# Side-chain changes in a minibinder against a bacterial SNase domain nuclease

Target, a bacterial nuclease of the SNase family: MSKRIIYLLVGLTALLLACGKNPPPQTERKGEPCVVERVLDGDTFVCKLQNGQEEKVRLIGVDTPESSANQKAHRDAERSGRSLEEIISMGKEAKAFTQSILKKGTTVYLETDVQKRDKYGRLLAYVWLEDGRMLNKVLVEEGYAQVYTVPPNVKYQDILLAAQRKAVQQKKGMWR

Starting minibinder, 63 residues: MLTEKEKKMEEELFKAYEEYVKETGLYKEDLDENFAQYFQQYLDNGFSLEEMIELMEEFLESQ

The predicted pose of the binder on its target:
Amino acid sequence: MSKRIIYLLVGLTALLLACGKNPPPQTERKGEPCVVERVLDGDTFVCKLQNGQEEKVRLIGVDTPESSANQKAHRDAERSGRSLEEIISMGKEAKAFTQSILKKGTTVYLETDVQKRDKYGRLLAYVWLEDGRMLNKVLVEEGYAQVYTVPPNVKYQDILLAAQRKAVQQKKGMWR
Amino acid sequence: MLTEKEKKMEEELFKAYEEYVKETGLYKEDLDENFAQYFQQYLDNGFSLEEMIELMEEFLESQ
Repeated sequence: MSKRIIYLLVGLTALLLACGKNPPPQTERKGEPCVVERVLDGDTFVCKLQNGQEEKVRLIGVDTPESSANQKAHRDAERSGRSLEEIISMGKEAKAFTQSILKKGTTVYLETDVQKRDKYGRLLAYVWLEDGRMLNKVLVEEGYAQVYTVPPNVKYQDILLAAQRKAVQQKKGMWR
Repeated sequence: MLTEKEKKMEEELFKAYEEYVKETGLYKEDLDENFAQYFQQYLDNGFSLEEMIELMEEFLESQ
């Protein structure tokens, strides 16, 4: 092979290696399988890993309204201008929606980001469903969660922001 | 609304950010553009200033 052919092959190889966005994440099974035990809130649930360990999982990049009258619910009411009753009602709707998807015995796949756990020991994850959907995104698309970015966990921030813009435009859930 | 203590904490975090960028050359436009929002979210999660600095540095060091 001529020197020109060798340089072209090297250049093509380098381009392929530099393109880390070629593997589409939505077509690959991502994360560790975990069997749902119960839903704690719209953005929080418990599942059991294959080793039998229970994990309390918090969804990365999203925040659902609180389903009970706690300090966070009062803070959210003050910041949003919504009544406490309205916040709790939306939180119960978000929890019920998450429960409709995460039934006990459902297998989900937990993908972590840079920060694996929060200060309370909860596992921080993007949650992939068997049908290939990301639960974090589904909640935002349906208006049950708003985007809530806590760096360094920003892997899917652009996707979640786009889902929120769509939910707002379509007047979904909390945006109605 | 931020308290005076919280406003000072945000200023200290931003100063730490600027110093880290100067020392390492690591910069993210996202952090720069959204600094106040991310600070508020760190506060909401109960992070200390030291913890916020560590998380910010991990963010700058990540891709």

The site lay mostly on the target's loops. One stretch, Tyr148, Thr149, Val150, Pro151, Pro152 and Val154, offered a largely nonpolar surface with backbone groups available for hydrogen bonding. Around it were polar and charged target residues, including Arg75, Arg79, Gln115, Lys119, Arg122 and Gln157. The binder met the site with its second and third helices and the loop between them.

All structures and binding effects here were computed, not measured. Each variant was made from, and compared with, the best design so far, called the incumbent.

## 1. Phe47 to Lys

Phe47, in the binder's loop, only grazed the target's Gln115, Lys119 and Val150. The prediction placed the change to Lys below the incumbent. No reliable pose emerged, though a positive charge beside the target's Lys119 may have been unwelcome.

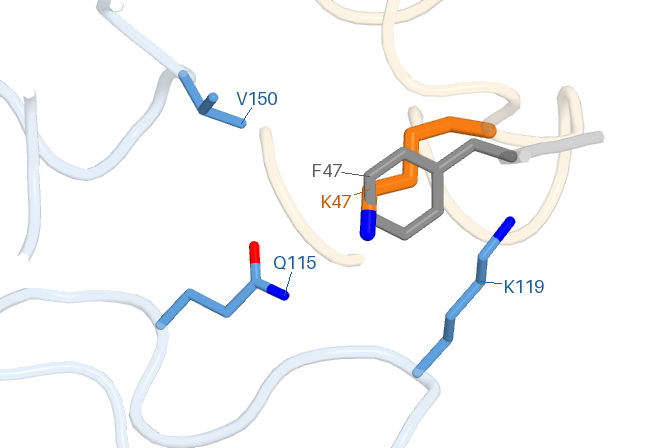
Phe47 to Lys, with the old side chain in gray, the new one in orange, and target Gln115, Lys119 and Val150 in blue. Only one of the repeated predictions is pictured each time, with dashes for its possible hydrogen bonds; the text counts only contacts that most of the models share.

## 2. Phe47 to His

The same lightly engaged Phe47 became His. The predicted binding outcome against the incumbent was a loss. This variant could not be placed with confidence either; perhaps the smaller, more polar ring gave up nonpolar surface without reaching a partner.

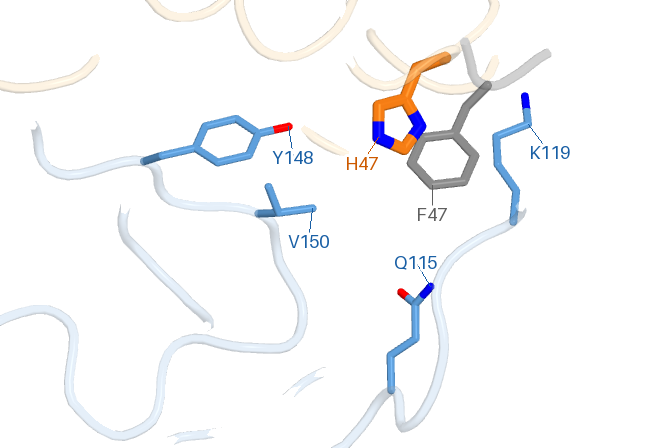
Phe47 to His, with target Gln115, Lys119, Tyr148 and Val150.

## 3. Asp44 to Phe

Asp44, on the binder's second helix, formed a salt bridge with the target's Arg79. Here a change to Phe lowered predicted binding. The new contacts were uncertain, but an uncharged ring could not have kept the salt bridge, which probably contributed.

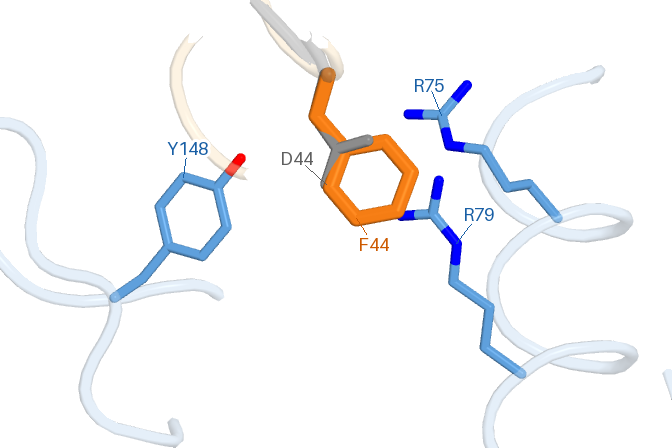
Asp44 to Phe, laid onto the earlier design's pose, with target Arg75, Arg79 and Tyr148.

## 4. Phe47 to Tyr

Changing Phe47 to Tyr added a hydroxyl to the ring that brushed the target's Gln115, Lys119 and Val150. This was expected to improve binding greatly, and the variant became the incumbent.

Tyr47 hydrogen-bonded to Gln115 and packed against Lys119, while the binder's Asp44 gained contact with the target's Arg75. The hydroxyl likely anchored a loose ring, with a reach that His lacked and without the charge of Lys.

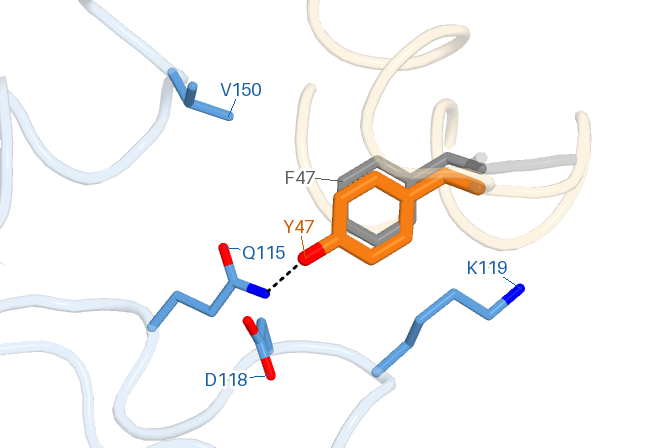
Phe47 to Tyr, with target Gln115, Asp118, Lys119 and Val150.

## 5. Tyr42 to Leu

Tyr42, on the second helix, lay against the target's Val150 and Pro151 and hydrogen-bonded to the Pro151 backbone. Modelling put the change to Leu far below the incumbent. There was no dependable pose, but losing both the flat ring and its hydroxyl was the likely cost.

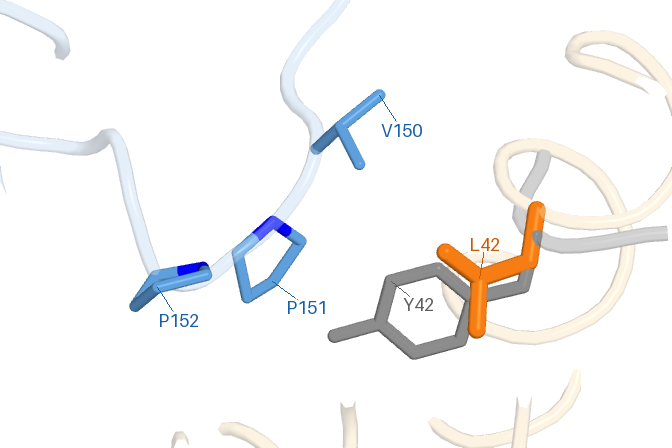
Tyr42 to Leu, with target Val150, Pro151 and Pro152.

## 6. Asp44 to Tyr

In the incumbent, Asp44 rested against the target's Arg75 and formed salt bridges with both Arg75 and Arg79. The computed outcome of changing it to Tyr was a large loss of binding. The pose was unresolved. As with Phe, removing a negative charge beside two arginines offered the simplest explanation, although bulk may also have mattered.

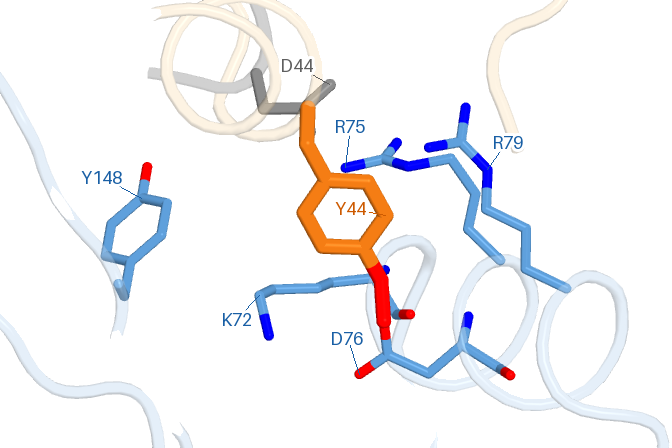
Asp44 to Tyr, with target Lys72, Arg75, Asp76, Arg79 and Tyr148.

## 7. Asn45 to Glu

Asn45, at the end of the second helix, hydrogen-bonded to the target's Tyr148 and, through its backbone, to Tyr120. Here Glu raised predicted binding, and the change was carried forward alongside Tyr47.

Glu45 kept both bonds, packed against Tyr148 and formed a salt bridge with the target's Arg122. The longer, charged side chain also came near the target's Asp118, but the new attraction apparently outweighed that repulsion.

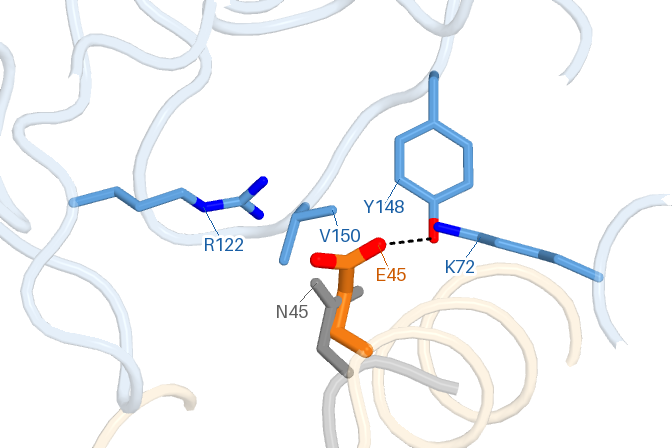
Asn45 to Glu, with target Lys72, Arg122, Tyr148 and Val150.

## 8. Leu55 to Val

Leu55, on the binder's third helix, sat against the target's Gln115 and Pro152. Shortening it to Val was expected to weaken binding sharply. Val55 only skimmed Gln115, Pro151 and Pro152, suggesting that it was too short to fill the space. A new contact between the binder's Glu58 and the target's Val114 did not compensate.

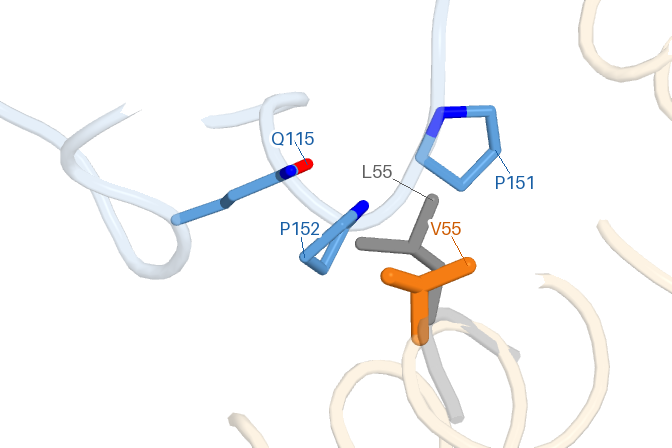
Leu55 to Val, with target Gln115, Pro151 and Pro152.

## 9. Tyr42 to Val

Val replaced Tyr42, which covered the target's Val150 and Pro151 and bonded to the latter's backbone. The prediction ranked this variant far below the incumbent and gave no trustworthy pose. Together with Leu, it suggested that nonpolar character alone was insufficient here, though neither variant separated the ring's role from the hydroxyl's.

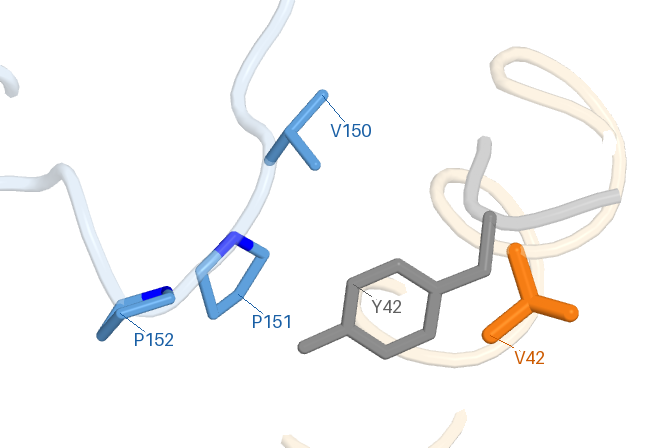
Tyr42 to Val, laid onto the earlier design's pose, with target Val150, Pro151 and Pro152.

## 10. Tyr38 to Phe

Tyr38, on the second helix, packed against the target's Thr149 and Pro151 and hydrogen-bonded to Gln157. Relative to the incumbent, the predicted outcome for Phe was a loss. Phe38 kept the packing but lacked the bond, which pointed to a useful role for the hydroxyl.

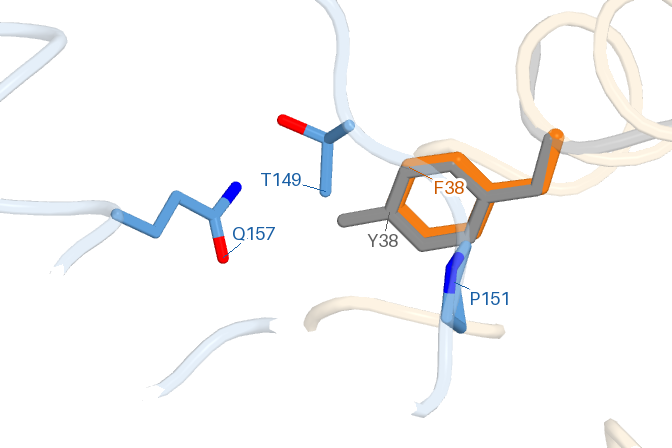
Tyr38 to Phe, with target Thr149, Pro151 and Gln157.

## 11. Tyr38 to Trp

The same Tyr38, with its ring on the target's Thr149 and Pro151 and its hydroxyl at Gln157, became Trp. Here the change lowered modelled binding steeply. Trp38 still met Thr149 and Pro151 but made no bond to Gln157. Phe had lost that bond too, so the contacts did not explain the larger drop; the bigger ring may have fitted awkwardly.

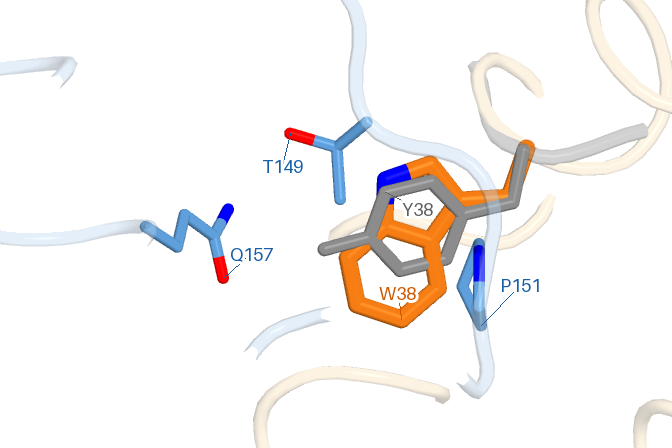
Tyr38 to Trp, with target Thr149, Pro151 and Gln157.

## 12. Ser48 to Trp

Ser48, in the binder's loop, made only glancing contact with the target's Lys119. The change to Trp was expected to weaken binding greatly. Trp48 touched Lys119 just as lightly, leaving the result unexplained by contacts. The loop may have needed a small residue to hold its shape.

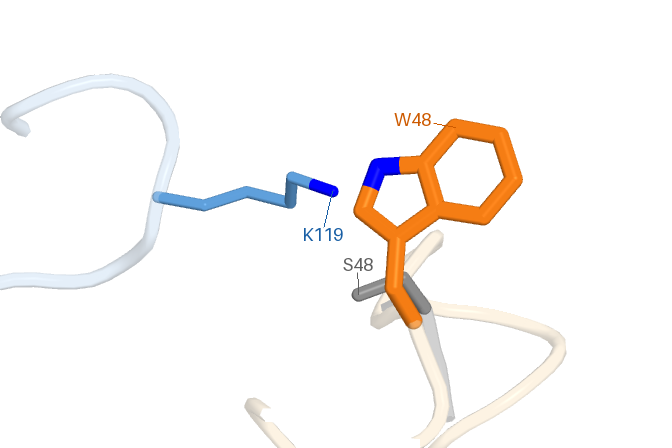
Ser48 to Trp, with target Lys119.

## 13. Glu45 to Gln

Glu45 paired with the target's Arg122, bonded to Tyr120 and Tyr148, and lay near Asp118. Modelling placed its neutral counterpart, Gln, below the incumbent. Gln45 retained the hydrogen bonds and the packing against Tyr148, but not the salt bridge. This supported the idea that the charge was worth having despite Asp118.

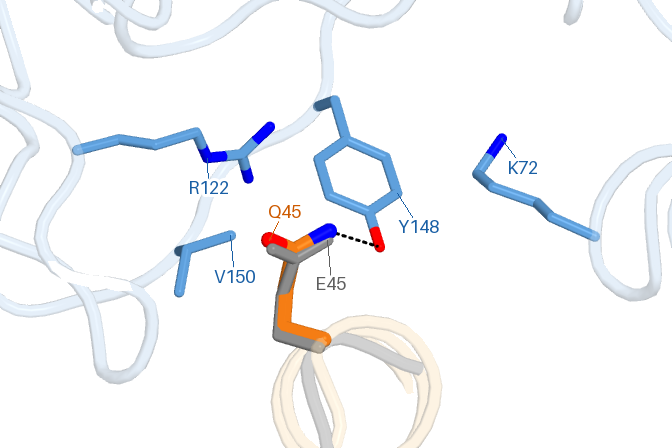
Glu45 to Gln, with target Lys72, Arg122, Tyr148 and Val150.

## 14. Gln40 to Thr

Gln40, on the second helix, scarcely reached the target's Arg79. The predicted binding outcome for Thr was a wash, and the incumbent kept Gln. Thr40 was equally marginal at Arg79, so probably neither side chain contributed much.

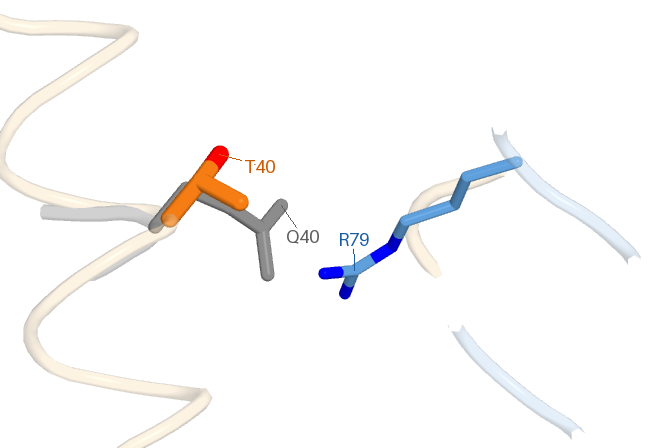
Gln40 to Thr, with target Arg79.

## 15. Leu55 to Trp

Leu55, nestled against the target's Gln115 and Pro152, was enlarged to Trp. Here the change lowered computed binding. Trp55 kept those partners and added the target's Asp118 and Val150, but the binder's Tyr47 lost its hydrogen bond to Gln115. The extra bulk seemed to gain contact at a neighbor's expense.

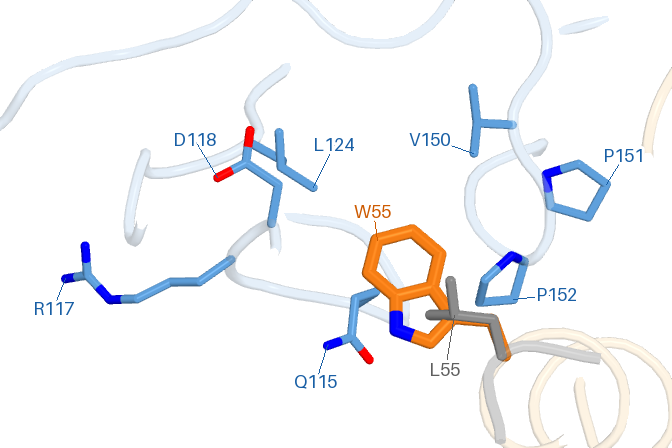
Leu55 to Trp, with target Gln115, Arg117, Asp118, Leu124, Val150, Pro151 and Pro152.

## 16. Phe59 to Ile

Phe59, on the third helix, covered the target's Pro151, Pro152 and Val154. Replacing it with Ile was expected to weaken binding severely. The bound arrangement was uncertain. Aromatic faces stack well on proline rings, and a smaller, branched side chain probably could not do the same job.

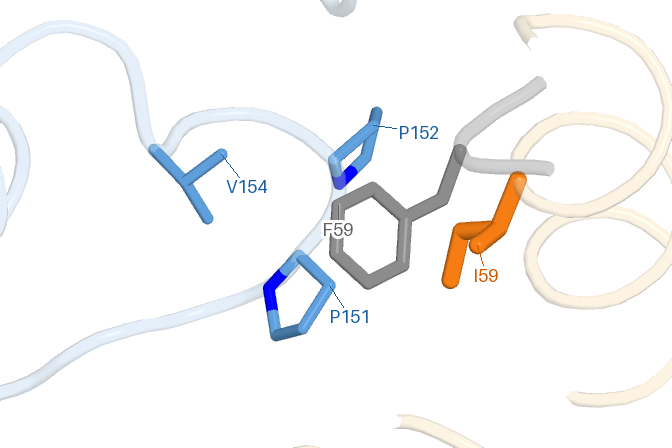
Phe59 to Ile, with target Pro151, Pro152 and Val154.

## 17. Gln41 to Asn

Gln41, on the second helix, leaned on the target's Tyr148 and hydrogen-bonded to the Thr149 backbone. The prediction placed Asn above the incumbent, and the change was kept.

Asn41 preserved both interactions and added a hydrogen bond from its own backbone to Tyr148. Being one methylene shorter, it may have let the helix settle closer to the target.

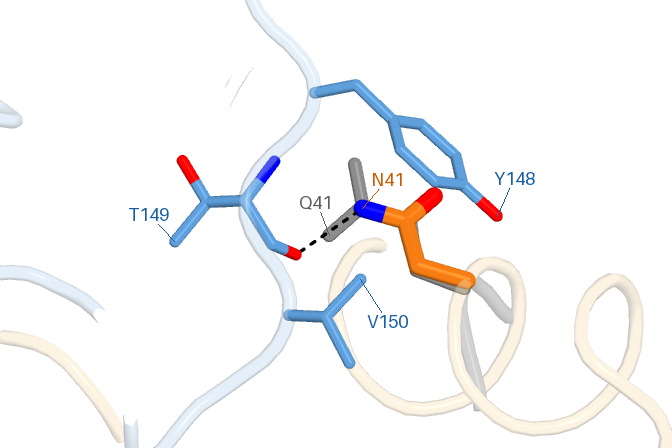
Gln41 to Asn, with target Tyr148, Thr149 and Val150.

## 18. Asn41 to Met

Met replaced Asn41, which had contacted the target's Tyr148 and bonded to both it and the Thr149 backbone. The modelled binding outcome was a large loss against the incumbent. Met41 still packed against Tyr148, but both hydrogen bonds disappeared, as did the salt bridge from the binder's Glu45 to the target's Arg122. The long nonpolar side chain likely displaced this end of the helix.

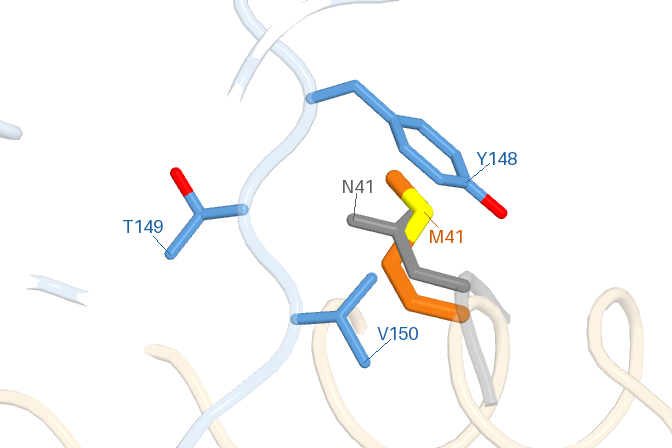
Asn41 to Met, with target Tyr148, Thr149 and Val150.

## The resulting design and what the target wants

The best design overall was variant 17, combining Phe47 to Tyr, Asn45 to Glu and Gln41 to Asn. It was predicted to bind far better than the start, with a confidently modelled interface.

Final sequence: MLTEKEKKMEEELFKAYEEYVKETGLYKEDLDENFAQYFQNYLDEGYSLEEMIELMEEFLESQ

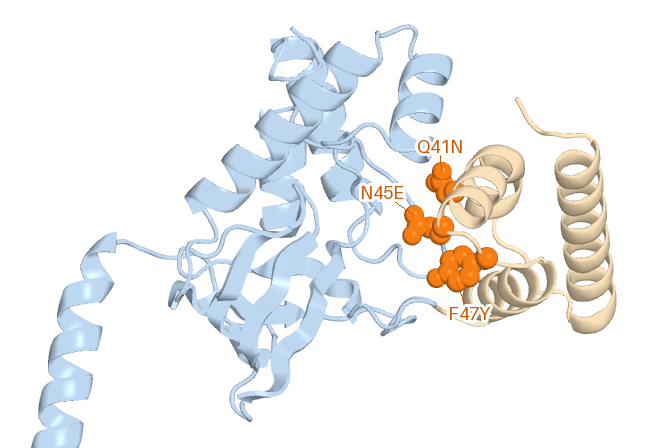
The whole final complex, with the target in pale blue, the binder in pale orange, and side chains that differ from the start as orange spheres.

Over the target's Thr149 to Val154 stretch, the predictions favored aromatic binder residues: Tyr38 and Tyr42, each combining packing with a hydrogen bond, and Phe59 against the prolines. Beside them, the medium-sized Leu55 fared better than a smaller or a larger side chain.

Around that patch, they favored acids facing the target's arginines, with Asp44 at Arg75 and Arg79 and Glu45 at Arg122. They also favored polar groups of suitable reach: the short Asn41 at the target's Tyr148 and Thr149, and Tyr47 at its Gln115. The binder's Gly46 and Glu51 engaged the target's Lys119, and Glu58 met its Pro152, but these three were never varied. Binder position 40 tolerated the one alternative tried.

The predictions argued against aliphatic replacements at binder positions 42 and 59, removing the charge at 44 or 45, and giving up the hydrogen bonds at 38 or 41. Lys and His were disfavored at 47, and so was the added bulk of Trp at 38, 48 and 55, even where it touched more of the target.